# Fitting a nanobody to a GIY-YIG nuclease family protein

A surface that mixes oily side chains with charges and exposed backbone poses a chemical problem: a binder must cover the nonpolar parts without stripping water from polar groups that it cannot pair. The site on this target, a GIY-YIG nuclease family protein, is such a surface.

Target sequence: MKTKGTHNYYVYILTNKNKTVLYTGVTNNLKDRLYHHKNPLPFSKAFTAKYKCFYLIHYEHFTEIEQAIKREKQIKGMSRAKKETLISNSNKDWIFLNESI

Starting nanobody: EVQLVESGGGLVQAGGSLRLFCAASGFTFFIYVMAWLRQAPGKRREWVAYIKGIGGTKYADSVRDRFTISRDNAKNTVSLQMNSLKPEDTAIYFCAAVKRFRSPRLLLDPRYAHWGQGTQVTVSS

Predicted starting complex, target first:
């Protein structure tokens, strides 16, 4: 989602190819952030580089950064089961959304 | 249940304008690429434009610079503003949702998950 004259913040969830690992993040430029997750600096120790969490399966849009940060923290505090329910409610088949944004 | 309902079609003189609307319900709208396609009498259905979840767009060459696709994720609508209409734009226009969007070269044979019933646009000379 994009609105004129406002900031755009995204809270997002990534997974690996086999959908066994989840990563939650927040950004103001989702496409750019996904590119950097998949193209880390050499010898990166980032979680997404280590576990190859490059595939977008869920995102939420906010116009205010404080709301996005609060939501990111809320999602990070969820159990695995609650995260899976959240993802399945919006993306039942867990389709990789990287090319759809 | 999933529904896509087109509206805004009608009869218009060449050079005129129309705005088509598609209302979506029953699925999580913002994760889908939304498209307009059209089918003229005696011709195969062809894609017209698509819009990605965060707003990236692409147009068929025949409508570039005349048509504008947009979406409102809060209202679950997609629209098509059609300007400088020509008789060859006469067709039934369909709204569609793409479940598995891939590269642009696959747009000619995309896997459309959901379709509307269409709205008629007739452009008279």
């Amino acid at each position: 989602m994009k609105t004129k004259g406002t900031h755009n913040y995204y809270v997002y969830i990534l997974t690996n190819k086999n959908k066994t690992v989840l990563y939650t993040g927040v950004t103001n430029n989702l496409k750019d952030r996904l590119y950097h997750h998949k193209n880390p600096l050499p010898f990166s120790k980032a979680f997404t580089a280590k576990y190859k969490c490059f595939y977008l399966i869920h995102y939420e849009h906010f116009t205010e950064i404080e709301q996005a940060i609060k939501r990111e923290k809320q999602i990070k505090g969820m159990s695995r089961a609650k995260k899976e329910t959240l993802i399945s409610n919006s993306n039942k088949d867990w389709i990789f959304l990287n090319e759809s944004i | 249940e999933v529904q896509l309902v087109e509206s805004g079609g009608g009869l218009v003189q060449a050079g005129g304008s129309l705005r088509l609307f598609c209302a979506a319900s029953g699925f999580t709208f913002f994760i889908y690429v939304m498209a307009w396609l059209r089918q003229a009498p005696g011709k195969r259905r062809e894609w017209v434009a698509y819009i990605k979840g965060i707003g990236g767009t692409k147009y068929a060459d025949s409508v570039r610079d005349r048509f504008t696709i947009s979406r409102d994720n809060a209202k679950n609508t997609v629209s098509l503003q059609m300007n400088s209409l020509k008789p060859e734009d006469t067709a039934i226009y369909f709204c569609a949702a793409v479940k598995r969007f891939r590269s642009p070269r696959l747009l000619l044979d995309p896997r459309y998950a959901h379709w509307g019933q269409g709205t008629q646009v007739t452009v008279s000379s």

All structures and changes in binding described here came from computation, not measurement. Each trial added mutations to the best design so far, called the parent. Mutations always belong to the nanobody, whose binding loops are CDR1, CDR2 and CDR3. Numbering is sequential along each chain and follows no antibody scheme.

## Trial 1: Gly53 to Trp, Ile54 to Phe, Phe101 to Arg

This variant came out far behind the starting design in the prediction. In the parent's CDR2, Gly53 hydrogen-bonded to the backbone of target Ser100, while Ile54 nestled among target Tyr10, Leu30, Tyr59 and Ile101. Two new aromatic side chains may have crowded this patch, but the variant could not be placed reliably.

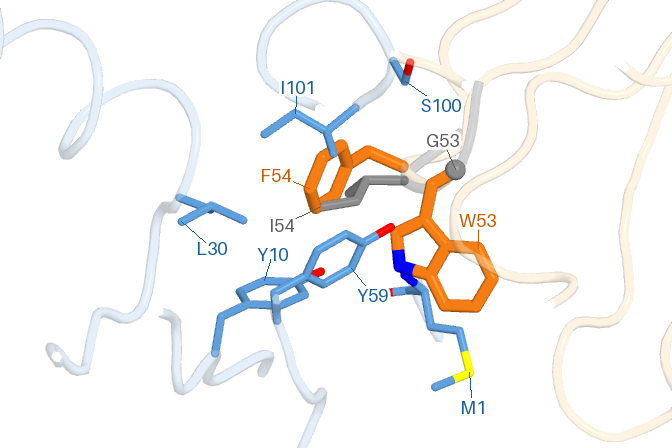
Ile54 to Phe and Gly53 to Trp, overlaid on the parent's pose, with old side chains gray, new ones orange, and target residues including Tyr59 and Ser100 blue. Here and below, any dashes link polar atoms that lie close in one sampled model; some don't hold up in repeat predictions, and the text doesn't count them.

## Trial 2: Thr28 to Asn, Ile31 to Val, Ile54 to Met

Predicted affinity decreased. In CDR1, Thr28 had hydrogen-bonded to the backbone of target Ser90, and Ile31 had rested against target Asn91 and Leu97. No dependable structure emerged, though shorter valine and more flexible methionine may have fitted less snugly than the isoleucines.

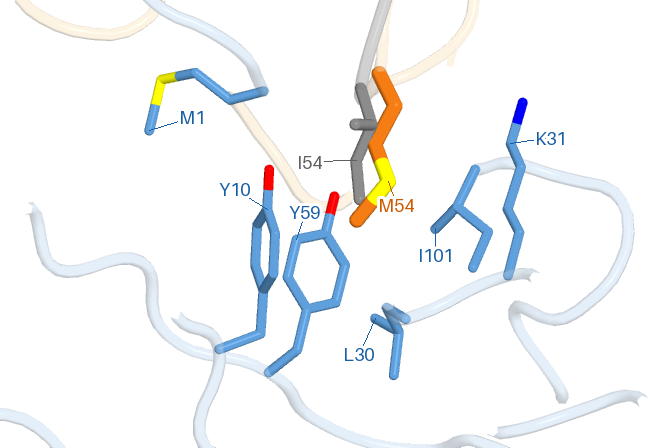
Ile54 to Met beside target Tyr10, Leu30 and Tyr59.

## Trial 3: Ile31 to Asn, Val33 to Ala, Ile54 to Gly

These mutations were predicted to impair binding severely. All three removed nonpolar surface from the interface, including where Val33 had met target Ser100. Lost packing is a plausible cause, although the new contacts remained uncertain.

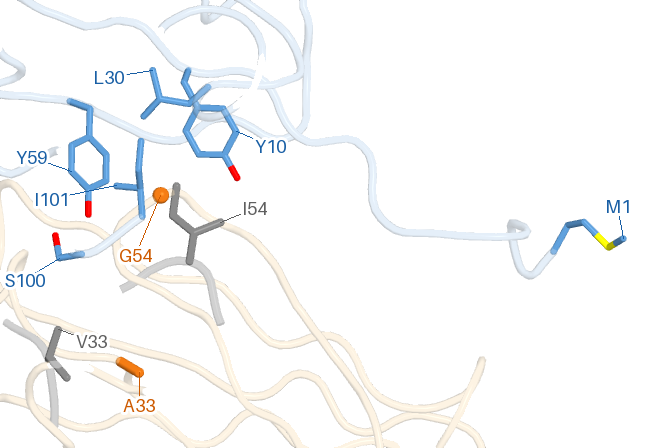
Ile54 to Gly and Val33 to Ala near target Tyr59 and Ser100.

## Trial 4: Ile54 to Glu, Phe101 to Val, Arg102 to Lys

Modelled affinity decreased sharply. In CDR3, Phe101 had leaned on target Glu99, which Arg102 only grazed. The variant had no convincing placement, but burying glutamate in the largely nonpolar patch around position 54 would probably be costly.

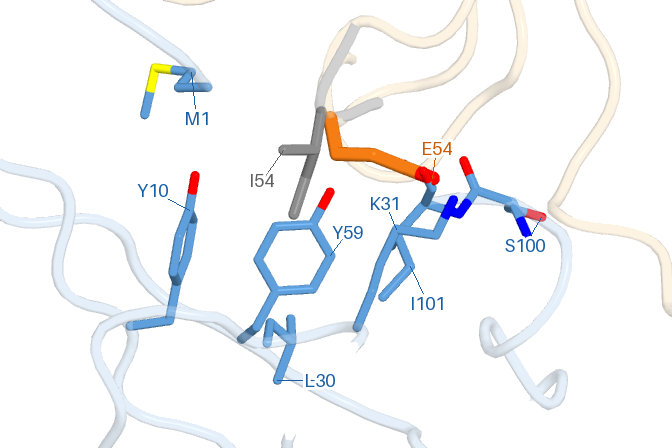
Ile54 to Glu, overlaid on the parent's pose, near target Tyr10, Leu30 and Ile101.

## Trial 5: Gly56 to Asp, Lys99 to Tyr

This pair came out ahead in the prediction and became the parent. Asp56 formed a salt bridge with target Lys31, where glycine had made no lasting contact. Tyr99 exchanged lysine's salt bridge to target Asp93 for a hydrogen bond and packing, and still touched target Ile95. Either mutation could explain the gain.

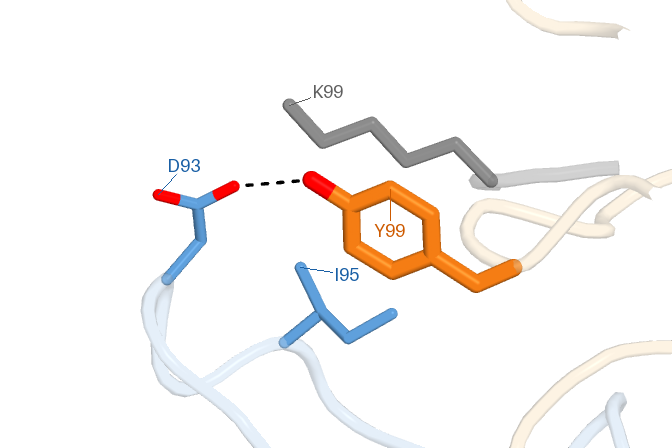
Lys99 to Tyr beside target Asp93 and Ile95.

## Trial 6: Phe30 to Asn, Ile54 to Leu, Asp56 to Gly

Predicted affinity increased, and all three mutations were carried forward. Asn30 added a hydrogen bond to the backbone of target Tyr59, and Leu54 reached target Leu30, which the parent's Ile54 no longer touched. Tyr99 shifted its hydrogen bonding to the backbone of target Lys92 and Asp93. The Asp56 salt bridge disappeared, suggesting that it was dispensable.

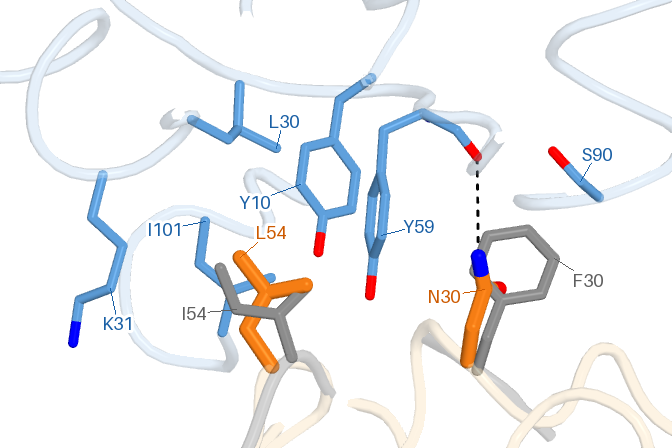
Ile54 to Leu and Phe30 to Asn near target Leu30 and Tyr59.

## Trial 7: Asn30 to His, Gly53 to Leu, Arg102 to Tyr

The combination was predicted to improve binding and became the parent. Leu53 kept glycine's backbone hydrogen bond while adding packing against target Tyr59, Ser100 and Ile101. His30 preserved asparagine's contacts, and position 102 made no steady contact before or after. The extra packing is a plausible explanation, though it was not tested alone.

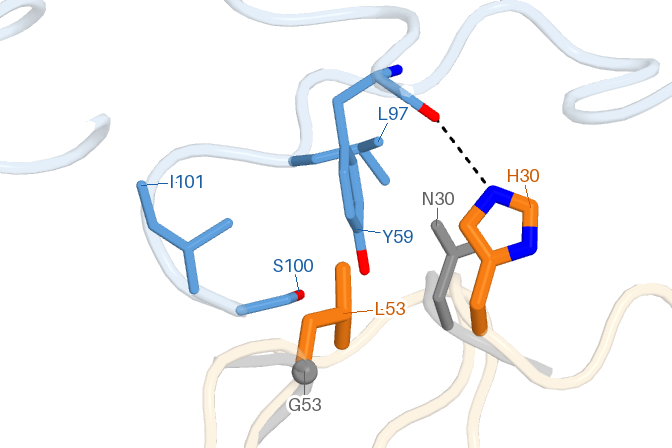
Gly53 to Leu and Asn30 to His near target Tyr59, Ser100 and Ile101.

## Trial 8: His30 to Tyr, Leu53 to Arg

The prediction put this pair far behind. Tyr30 lost a hydrogen bond to the backbone of target Tyr59. Arg53 reached target Leu97 and added a hydrogen bond to target Ser100, but surrendered leucine's packing. The nanobody's Thr28 and Lys52 also lost hydrogen bonds, suggesting a wider disturbance.

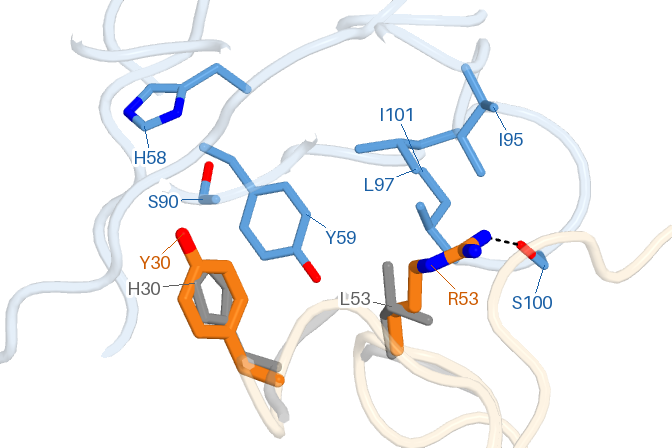
Leu53 to Arg and His30 to Tyr near target Tyr59, Leu97 and Ser100.

## Trial 9: Ile31 to Leu, Leu53 to Met, Tyr99 to Phe

Computed affinity decreased greatly. The parent's Tyr99 hydrogen-bonded to target Asn91 and the backbone of target Lys92 and Asp93. Losing its hydroxyl may have mattered, as may reshaping two aliphatic side chains, but there was no trustworthy structure to consult.

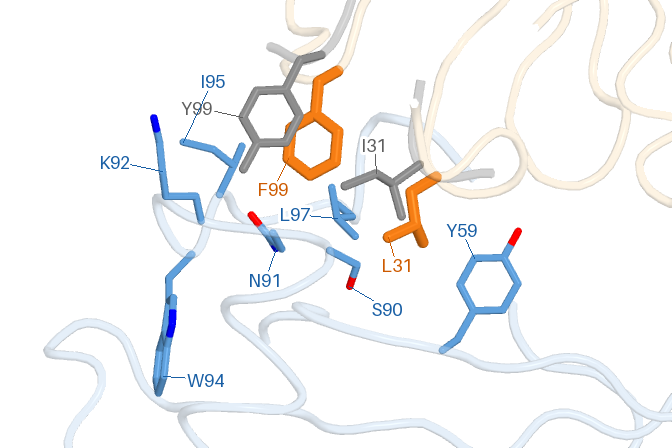
Tyr99 to Phe and Ile31 to Leu near target Asn91, Lys92 and Leu97.

## Trial 10: Ile31 to Thr, Arg100 to Asn

Binding was predicted to be strongly impaired. Thr31 lost isoleucine's packing against target Asn91 and Leu97, while neutral Asn100 gave up arginine's salt bridge to target Asp93. The nanobody's Thr28 and His30 each lost a hydrogen bond too, as though CDR1 had loosened.

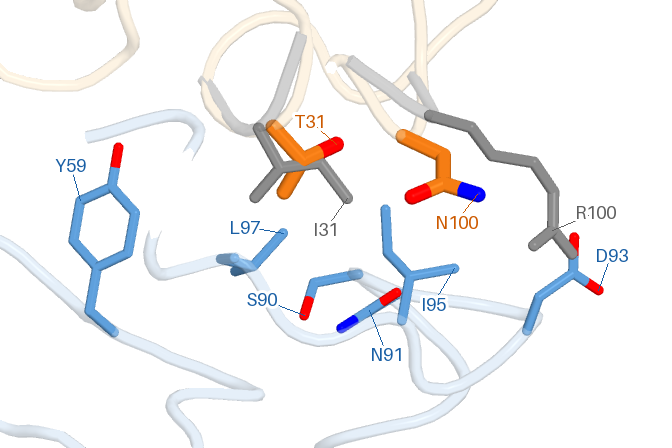
Ile31 to Thr and Arg100 to Asn near target Asn91, Asp93 and Leu97.

## Trial 11: Lys52 to His, Leu54 to Tyr

This variant fell far behind in the prediction. Lys52 had hydrogen-bonded to the backbone of target Glu99. Histidine may have lacked the reach, and tyrosine may have been too bulky for leucine's place, though the bound arrangement was unresolved.

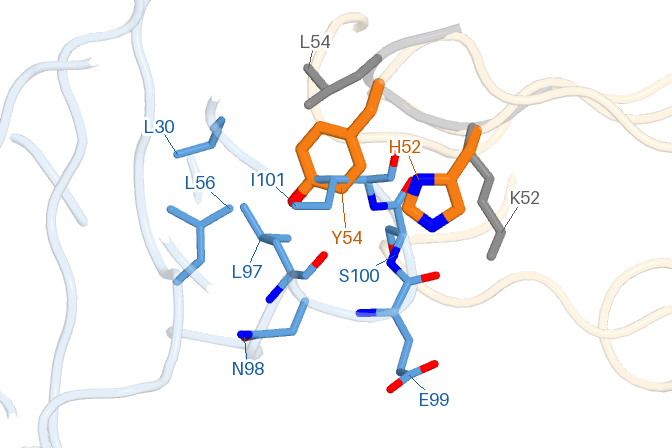
Leu54 to Tyr and Lys52 to His, overlaid on the parent's pose, near target Leu30 and Glu99.

## Trial 12: Tyr99 to Trp, Arg100 to Lys, Phe101 to Leu

A large decrease in predicted affinity followed. Of tyrosine's contacts, Trp99 retained only target Ile95. Lys100 lost the salt bridge despite keeping the charge, so geometry probably mattered as well. Position 101 stayed at the margin of the interface.

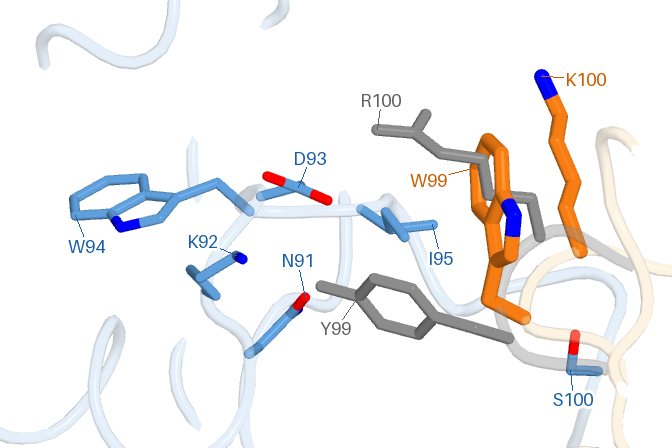
Tyr99 to Trp and Arg100 to Lys near target Asp93 and Ile95.

## Trial 13: Tyr99 to Asp, Arg100 to Tyr, Phe101 to Thr

Together these were predicted to impair binding greatly. Asp99 made no stable contact, perhaps repelled by target Asp93. Tyr100 and Thr101 both lay against target Ile95, but neither could replace arginine's salt bridge.

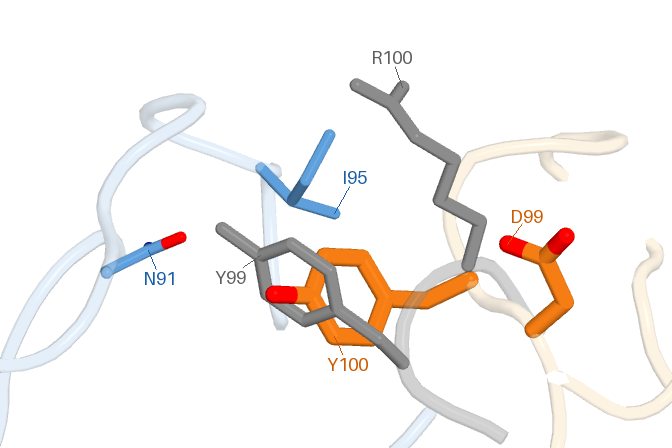
Tyr99 to Asp and Arg100 to Tyr near target Asn91 and Ile95, with the parent overlaid on the new pose.

## Trial 14: His30 to Arg, Leu53 to Ile, Tyr99 to Lys

The variant came out behind in the prediction. Ile53 preserved leucine's contacts, but Arg30 lost a hydrogen bond to target Tyr59. Lys99 formed a salt bridge with target Asp93 while giving up tyrosine's hydrogen bonds, possibly a poor exchange.

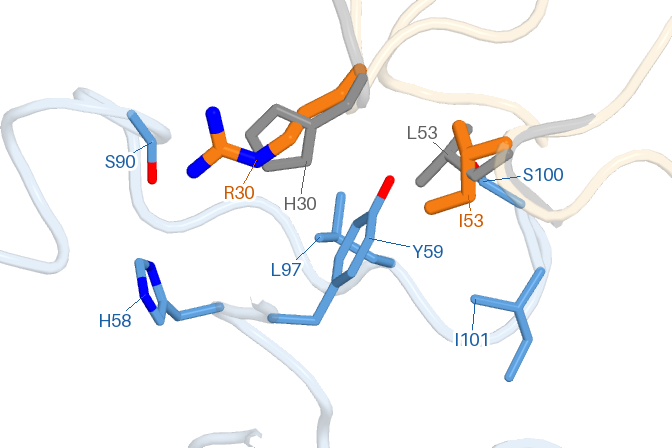
Leu53 to Ile and His30 to Arg near target Tyr59 and Ser100.

## Trial 15: Leu53 to Gln, Tyr99 to Trp, Arg100 to His

Predicted affinity decreased steeply, and the nanobody's position was uncertain. Glutamine made a packing position polar, while tryptophan and mostly neutral histidine probably could not reproduce the parent's bonds around target Asp93.

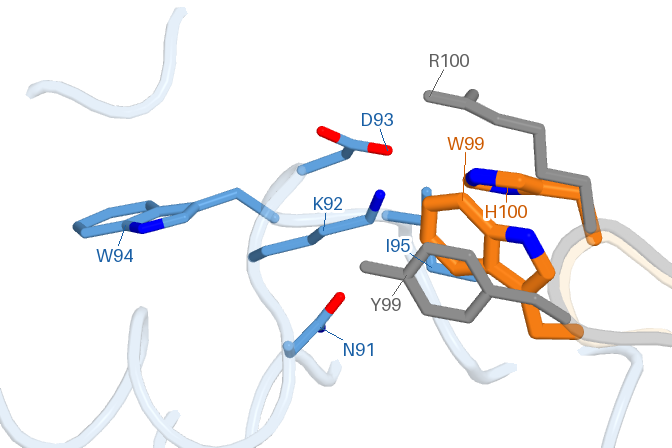
Tyr99 to Trp and Arg100 to His, overlaid on the parent's pose, near target Asn91 and Asp93.

## Trial 16: His30 to Arg, Tyr32 to His, Tyr99 to Lys

These mutations were predicted to impair binding. Arg30 kept the hydrogen bonds to target Tyr59 and added one to target Ser90, but lost histidine's packing. Position 32 remained without a steady partner. Lys99 again traded tyrosine's network for a salt bridge, which may have contributed.

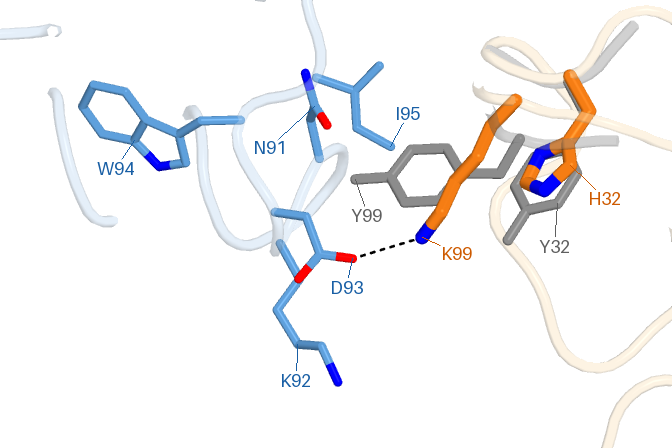
Tyr99 to Lys and Tyr32 to His with target Asn91, Asp93 and Ile95.

## What this target wants from a binder

The best design came from trial 7 and was far ahead of the start in the prediction. It carried Phe30 to His, Gly53 to Leu, Ile54 to Leu, Lys99 to Tyr and Arg102 to Tyr.

Final nanobody: EVQLVESGGGLVQAGGSLRLFCAASGFTFHIYVMAWLRQAPGKRREWVAYIKLLGGTKYADSVRDRFTISRDNAKNTVSLQMNSLKPEDTAIYFCAAVYRFYSPRLLLDPRYAHWGQGTQVTVSS

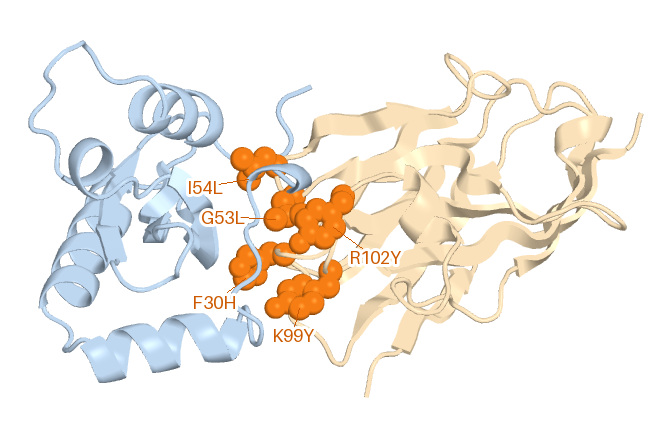
The final complex, with the target pale blue, the nanobody pale orange and side chains that differ from the start as orange spheres.

Because mutations always came in groups, preferences at single positions are inferences. In CDR2, the predictions favored leucines at 53 and 54 against the patch around target Tyr59 and Ile101, with Lys52 reaching the target's backbone. In CDR1, they favored hydrogen-bonding side chains at 28 and 30, alongside nonpolar Ile31 and Val33. In CDR3, they favored Tyr99, offering both a ring and a hydroxyl to the target loop around Asn91, and Arg100, pairing with target Asp93.

The predictions argued against aromatic, charged or absent side chains at 54, very bulky or polar ones at 53, smaller ones at 31, and replacing Tyr99 or Arg100, even with close chemical relatives.